# Interface edits in a minibinder for a DUF4890 protein

The target is a DUF4890 domain-containing protein from a Flavobacteriaceae bacterium.

Target sequence: MKITTMKKLLLMPILCFLNLSFSQQNNEKLNKIFNPEQEAILTTKQLSLRLDLTNLQEEKIITFLKSHLIEGEKIRQKRKKGISEDESFNLRVQFLDHQKLLQEKFKLILDENQYKEWRARQKLRNENSEKRRNRIKKR

Starting minibinder: DDDDDELVESLEVEFIVGDGRVSVVAFMFRNPKGYRMTARLFYYDPISDEDDVISLGESTSSSGARRAFFRLFQKALEEALLYIEDILEDE

All structures and outcomes here are computed rather than measured, so every statement about binding is a prediction drawn from scoring a modeled interface.

## Contacts with the target's C-terminal region

The first candidate edits the binder with D45→E and I54→K, and the calculation finds no appreciable change. In the binder's third strand, glutamate keeps the salt bridge that aspartate makes with target R125. In the fourth, lysine gives up isoleucine's contact with target R133 but still meets I136 and hydrogen-bonds to its backbone. The binder settles differently, and its gains and losses may cancel. The starting design remains the template, the best design so far, on which each new candidate is built.

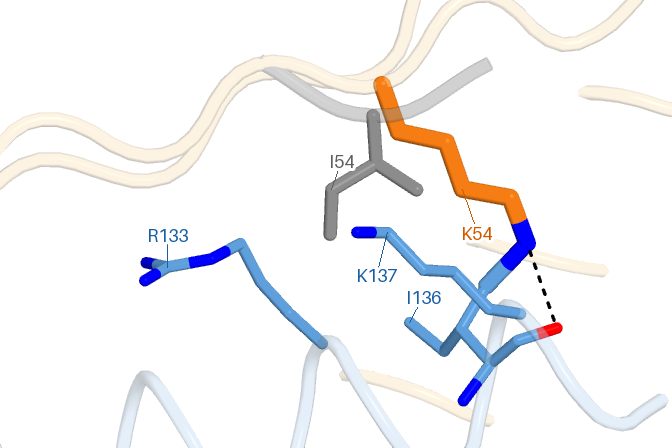
The I54→K edit near target R133, I136 and K137, with the old side chain in gray, the new one in orange and target residues in blue. These views use one predicted model apiece and draw its polar contacts as dashes; a bond that most other predictions lack is treated as absent in the text.

Combining D2→S with D90→E brings a predicted gain. Serine, in the binder's opening loop, grazes target S84, whereas aspartate had no stable partner. At the end of the binder's helix, E90 keeps the contact with target N128 and the salt bridge to R132, and now also lies against that arginine. The extra methylene may improve its reach, though the edits share the credit. Both enter the template.

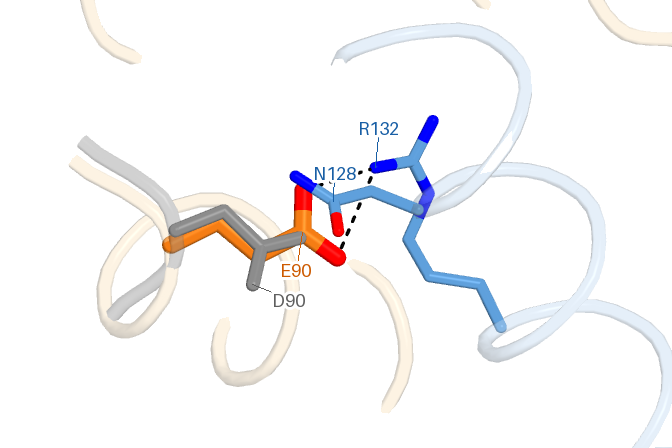
The D90→E edit with target N128 and R132.

The candidate with Y43→V and E85→N is strongly disfavored by the calculation. Binder Y43, in strand 3, hydrogen-bonds to target R125, and helical E85 pairs with target K7. Neither replacement holds a steady contact, and the binder moves. Shortening both side chains plausibly releases two separate anchors, and the edits are discarded.

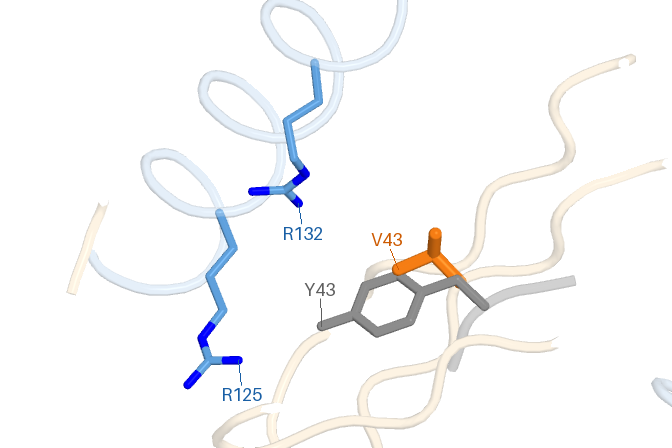
The Y43→V edit with target R125 and R132.

## The sheet beside target K80

With F27→Y and R40→Y, the design is inferior by the score, so the template stands. In binder strand 2, phenylalanine covers target K80, K81 and G82, while tyrosine meets only K80. In strand 3, R40 hydrogen-bonds to the backbone of target R79, K80 and K81, and its replacement has no lasting contact. The binder also shifts. Arginine can donate to several carbonyls at once, which a single hydroxyl is poorly suited to imitate.

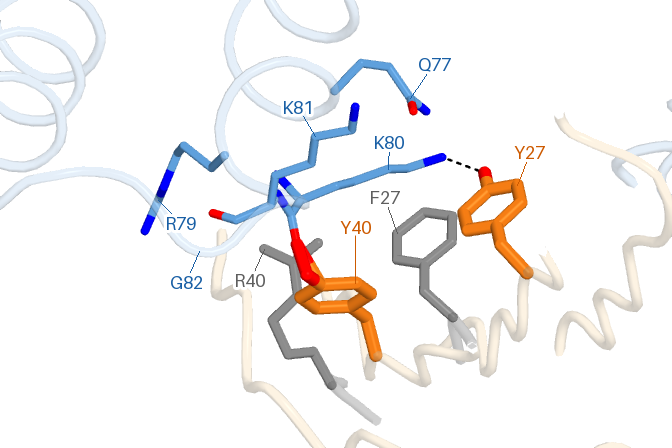
The F27→Y and R40→Y edits with target Q77, R79, K80, K81 and G82.

On its own, F27→N is favored by the calculation. The binder exchanges the ring's contacts with target K80 through G82 for a hydrogen bond to the K80 backbone. This suggests that a compact polar group suits the exposed backbone at the end of this target helix better than a ring does. N27 is carried forward.

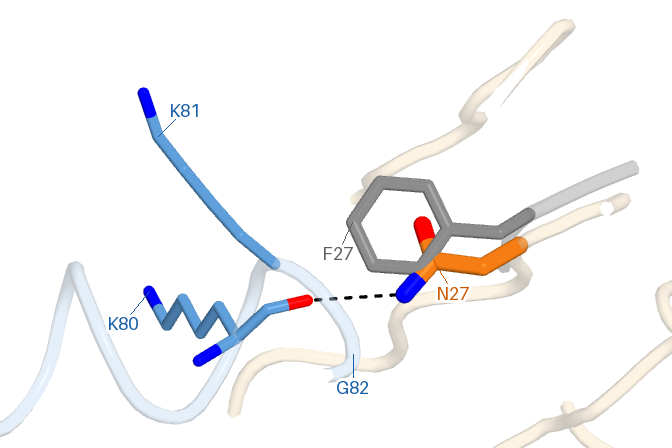
The F27→N edit with target K80, K81 and G82.

## Along the target's arginine-rich helix

The pairing of E79→Q and E90→I yields a predicted loss. These helical binder glutamates form salt bridges with target R139 and R132, respectively. Glutamine only brushes target I136, and isoleucine finds no stable partner. Removing acids from such a basic surface is a likely cost, although their shares cannot be separated. Neither edit is kept.

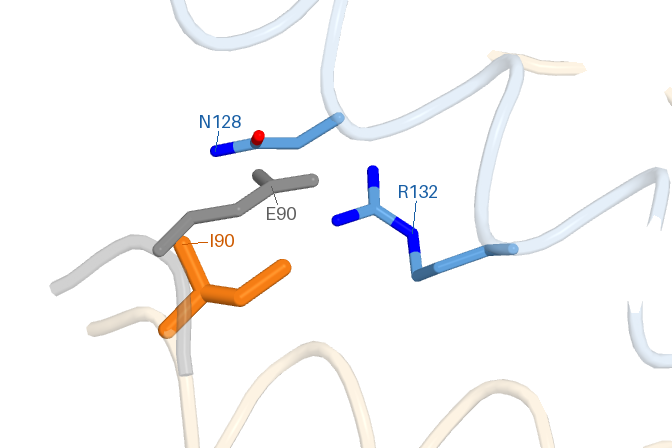
The E90→I edit with target N128 and R132.

Next come P46→L and E50→V, which together are superior by the score. Leucine, in the loop between binder strands 3 and 4, makes only light contacts, adding target E39 to the T43 and L69 that proline skims. Valine, in strand 4, surrenders salt bridges to target R125 and R132 but nestles against Q122, R125 and N126. Its branched shape suits a strand and may fit the aliphatic stems of these polar residues. The template takes both edits.

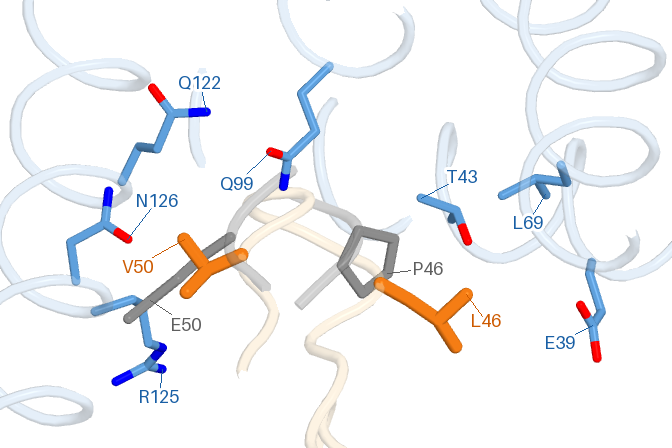
The E50→V and P46→L edits with target E39, T43, L69, Q99, Q122, R125 and N126.

The calculation disfavors F42→L with D52→E. Leucine in binder strand 3 still rests against target R79 and K80, and glutamate in strand 4 preserves the hydrogen bond to target S129 and the salt bridge to R133. Binder S23 loses its hydrogen bond to target K80, but the contacts offer no clear explanation. The template is unchanged.

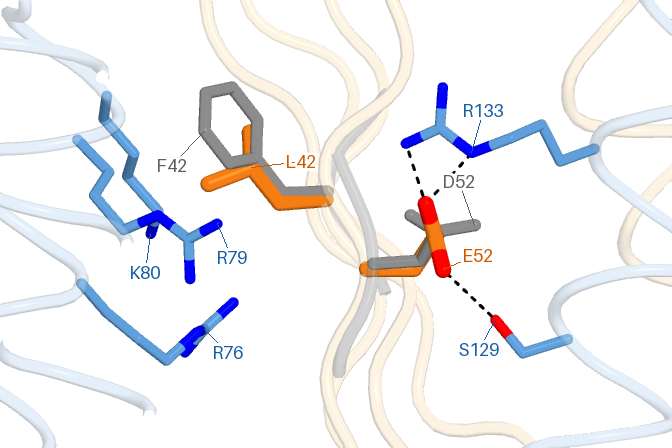
The F42→L and D52→E edits with target R76, R79, K80, S129 and R133.

A large predicted loss follows E79→Y and E91→K. Tyrosine trades the binder's salt bridge with target R139 for contact with I136. At the binder's last residue, lysine loses the pairing with target R125, and the complex rearranges. A positive charge near so many arginines may be repelled, though the bulky tyrosine could also contribute. Both edits are dropped.

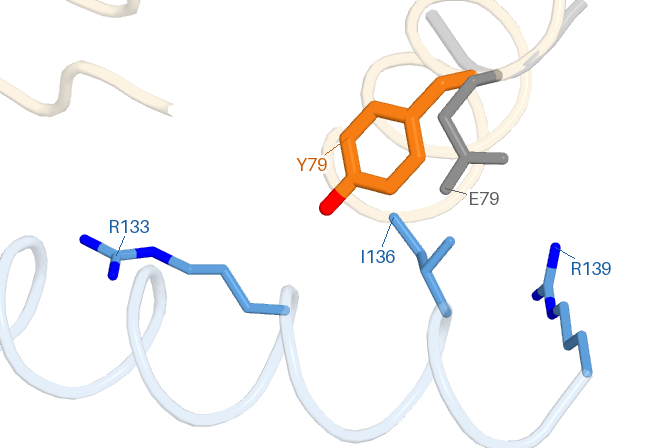
The E79→Y edit with target R133, I136 and R139.

## The hairpin and the binder helix

The binder loop edits I47→E and S48→T produce a predicted gain and join the template. Isoleucine lies against target T43 and Q46, whereas glutamate meets L47 and forms salt bridges with R50 and R121. Both make a backbone hydrogen bond to target W118. Threonine keeps serine's backbone bond and contact with target Q122 but leaves R125. The new pairings look suitable, yet binder D19 loses its own bridge to target R50, so their net value is uncertain.

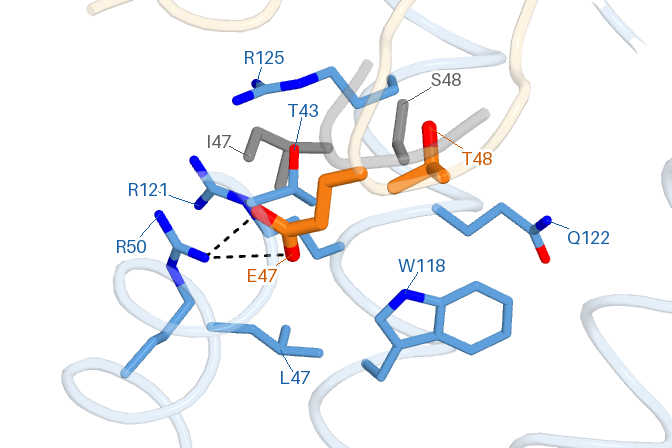
The I47→E and S48→T edits with target T43, L47, R50, W118, R121, Q122 and R125.

The single edit E79→V leaves the score essentially level and is not adopted. Binder V79 contacts target I136 in place of the salt bridge to R139. That bridge therefore seems replaceable, which turns suspicion toward the edits at binder positions 90 and 91 in the earlier pairs.

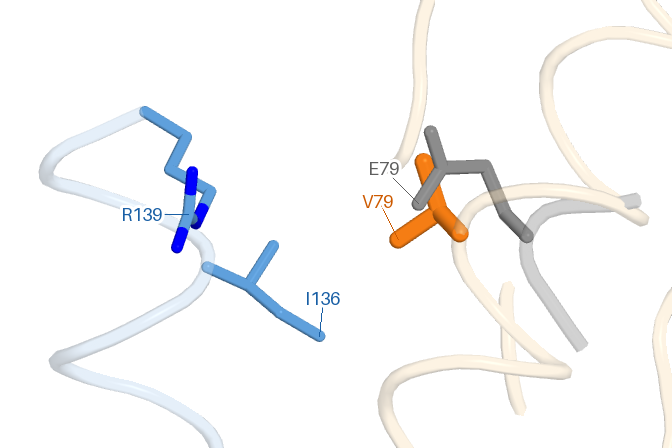
The E79→V edit with target I136 and R139.

Introducing Y44→R and D49→E makes the design far inferior by the score. Binder Y44, in strand 3, lies against target R76 and F95. Arginine pairs with target E39 but loses F95 and brings like charge close to R76. In strand 4, binder D49 hydrogen-bonds to target H68, makes a backbone bond to Q99 and contacts L102, while glutamate retains only the L102 contact. The binder is displaced, suggesting that this region demands a precise fit, and the template stays.

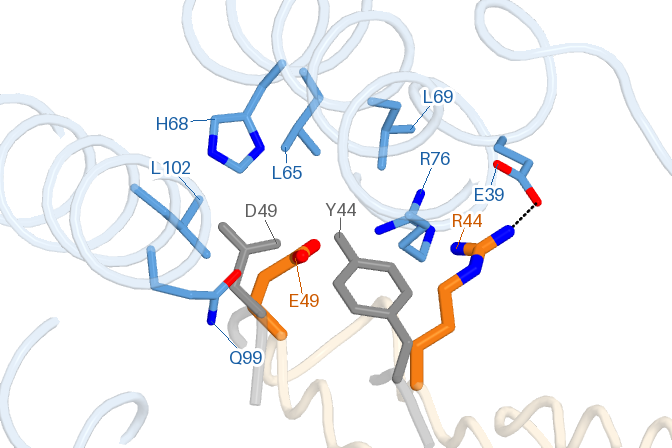
The D49→E and Y44→R edits with target E39, L65, H68, L69, R76, Q99 and L102.

For D86→M, the prediction is about even, and aspartate is retained. Methionine in the binder helix loses the salt bridge to target R135 but still touches R132 and R135 and reaches I136. Nonpolar contact may compensate for the missing charge.

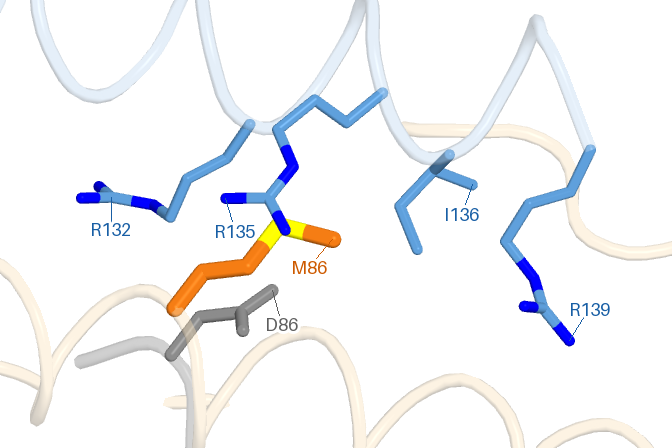
The D86→M edit with target R132, R135, I136 and R139.

## Strand 1 and target K80

The edits E12→T and E79→N are neither favored nor disfavored, leaving the template in place. Binder E12 lies along target K80 and pairs with its charge, whereas threonine makes no steady contact. Binder N79 only skims target R139. Both salt bridges appear dispensable here, as does the one from binder E91 to target R125, which also disappears.

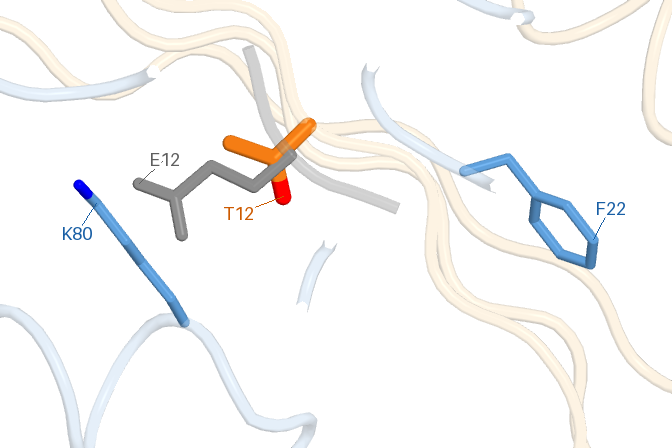
The E12→T edit with target F22 and K80.

When E12→I accompanies Y83→W, the result is a predicted loss, and neither is kept. Isoleucine, like threonine, abandons target K80. Tryptophan in the binder helix still meets target R132 and I136 but lacks tyrosine's hydrogen bond to R132. Since threonine is tolerated at position 12, the change at 83 is the likelier cause, though it is not isolated.

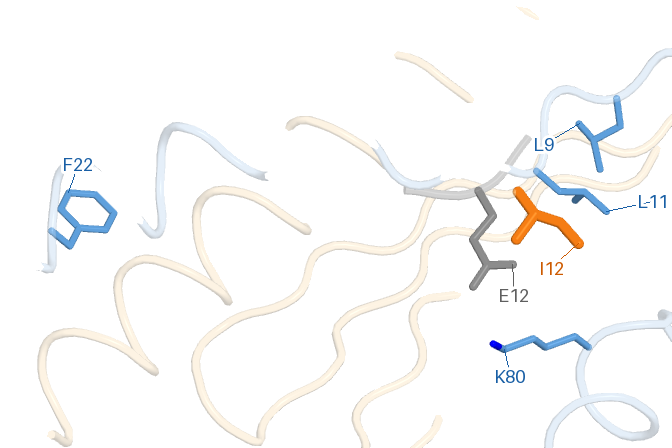
The E12→I edit with target L9, L11, F22 and K80.

The candidate bearing E12→D and L46→M scores much like the template, which is retained. Binder D12 preserves the contact and salt bridge with target K80, and binder M46 lies against target E39 as leucine does. Similar chemistry apparently serves equally well.

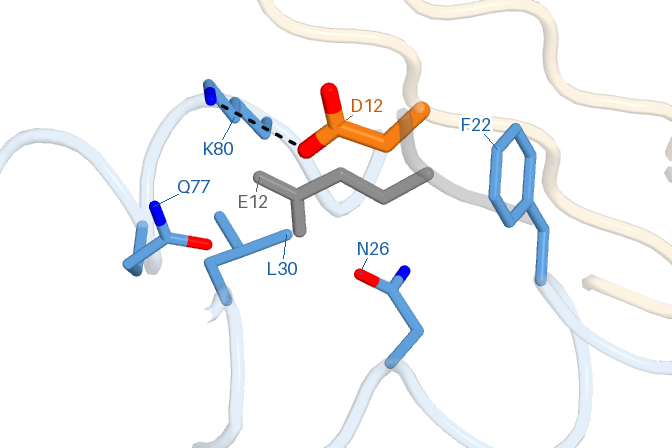
The E12→D edit with target F22, N26, L30, Q77 and K80.

## Strand 3, its loop and the helix

Together, Y44→E and E90→D incur a large predicted loss and are set aside. Binder E44 forms a salt bridge with target R76 but loses F95. Binder D90 pairs with target R132 and R135 but leaves N128. The binder shifts, breaking the bond from its D49 to target H68. Candidates with either charge at position 44 fare poorly, suggesting that the ring matters, although each carries a second edit.

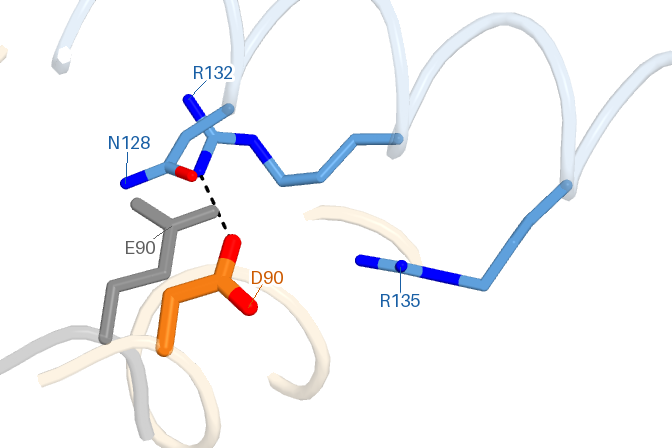
The E90→D edit with target N128, R132 and R135.

With E47→I and L81→S, the calculation registers little difference, and the template holds. Binder I47 keeps the contact with target L47 and the backbone bond to W118 but loses both salt bridges, while binder D19 regains target R50, perhaps compensating. Helical S81 loses leucine's contact with target L11. The earlier gain thus cannot be assigned to E47 alone.

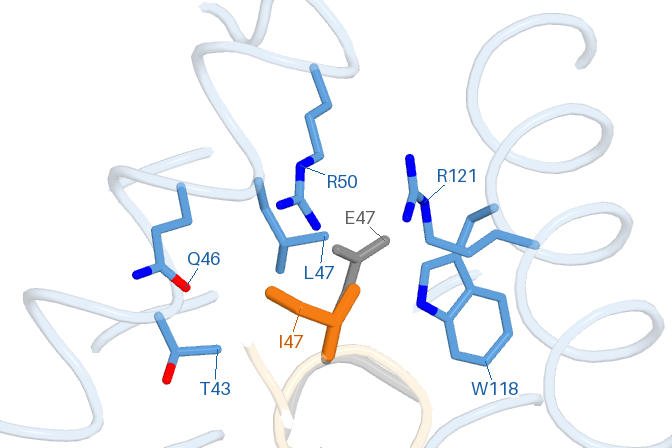
The E47→I edit with target T43, Q46, L47, R50, W118 and R121.

## What the predictions favor at this interface

The best design overall carries D2→S, F27→N, P46→L, I47→E, S48→T, E50→V and D90→E. It is far superior to the start by the score, and its interface is predicted with confidence.

Final sequence: DSDDDELVESLEVEFIVGDGRVSVVANMFRNPKGYRMTARLFYYDLETDVDDVISLGESTSSSGARRAFFRLFQKALEEALLYIEDILEEE

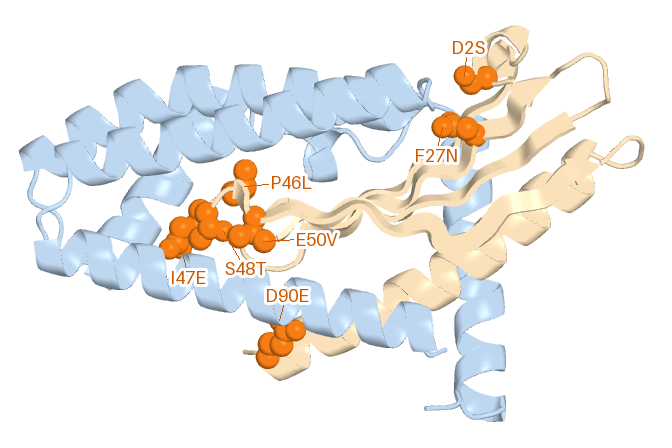
The final complex, with the target in pale blue, the binder in pale orange and side chains that differ from the start as orange spheres.

The predictions favor a binder whose strands 3 and 4 and connecting loop fit closely against the target's helices. This region carries an aromatic Y44 against target R76 and F95, a short acidic D49 at target H68 and Q99, and a compact V50 beside target Q122 through N126, with loop backbone bonds to W118 and Q122. Near target K80, the calculation prefers hydrogen-bond donors, binder N27 and R40. Along the target's arginine-rich helix, it favors binder Y43, Y83 and an acidic E90, and it favors keeping binder E85 at the helix's outer contact, first modeled with target K7. Binder positions 12, 47, 79 and 86 can each lose their acid in at least one candidate without predicted cost.

The changes to avoid, on these predictions, are a charge at binder position 44, lengthening D49, shrinking Y43 and E85, replacing R40 with a ring, and placing nonpolar or basic residues at 90 and 91. Only the benefit of N27 is isolated by a single edit, so the other preferences and these warnings remain inferences from paired changes.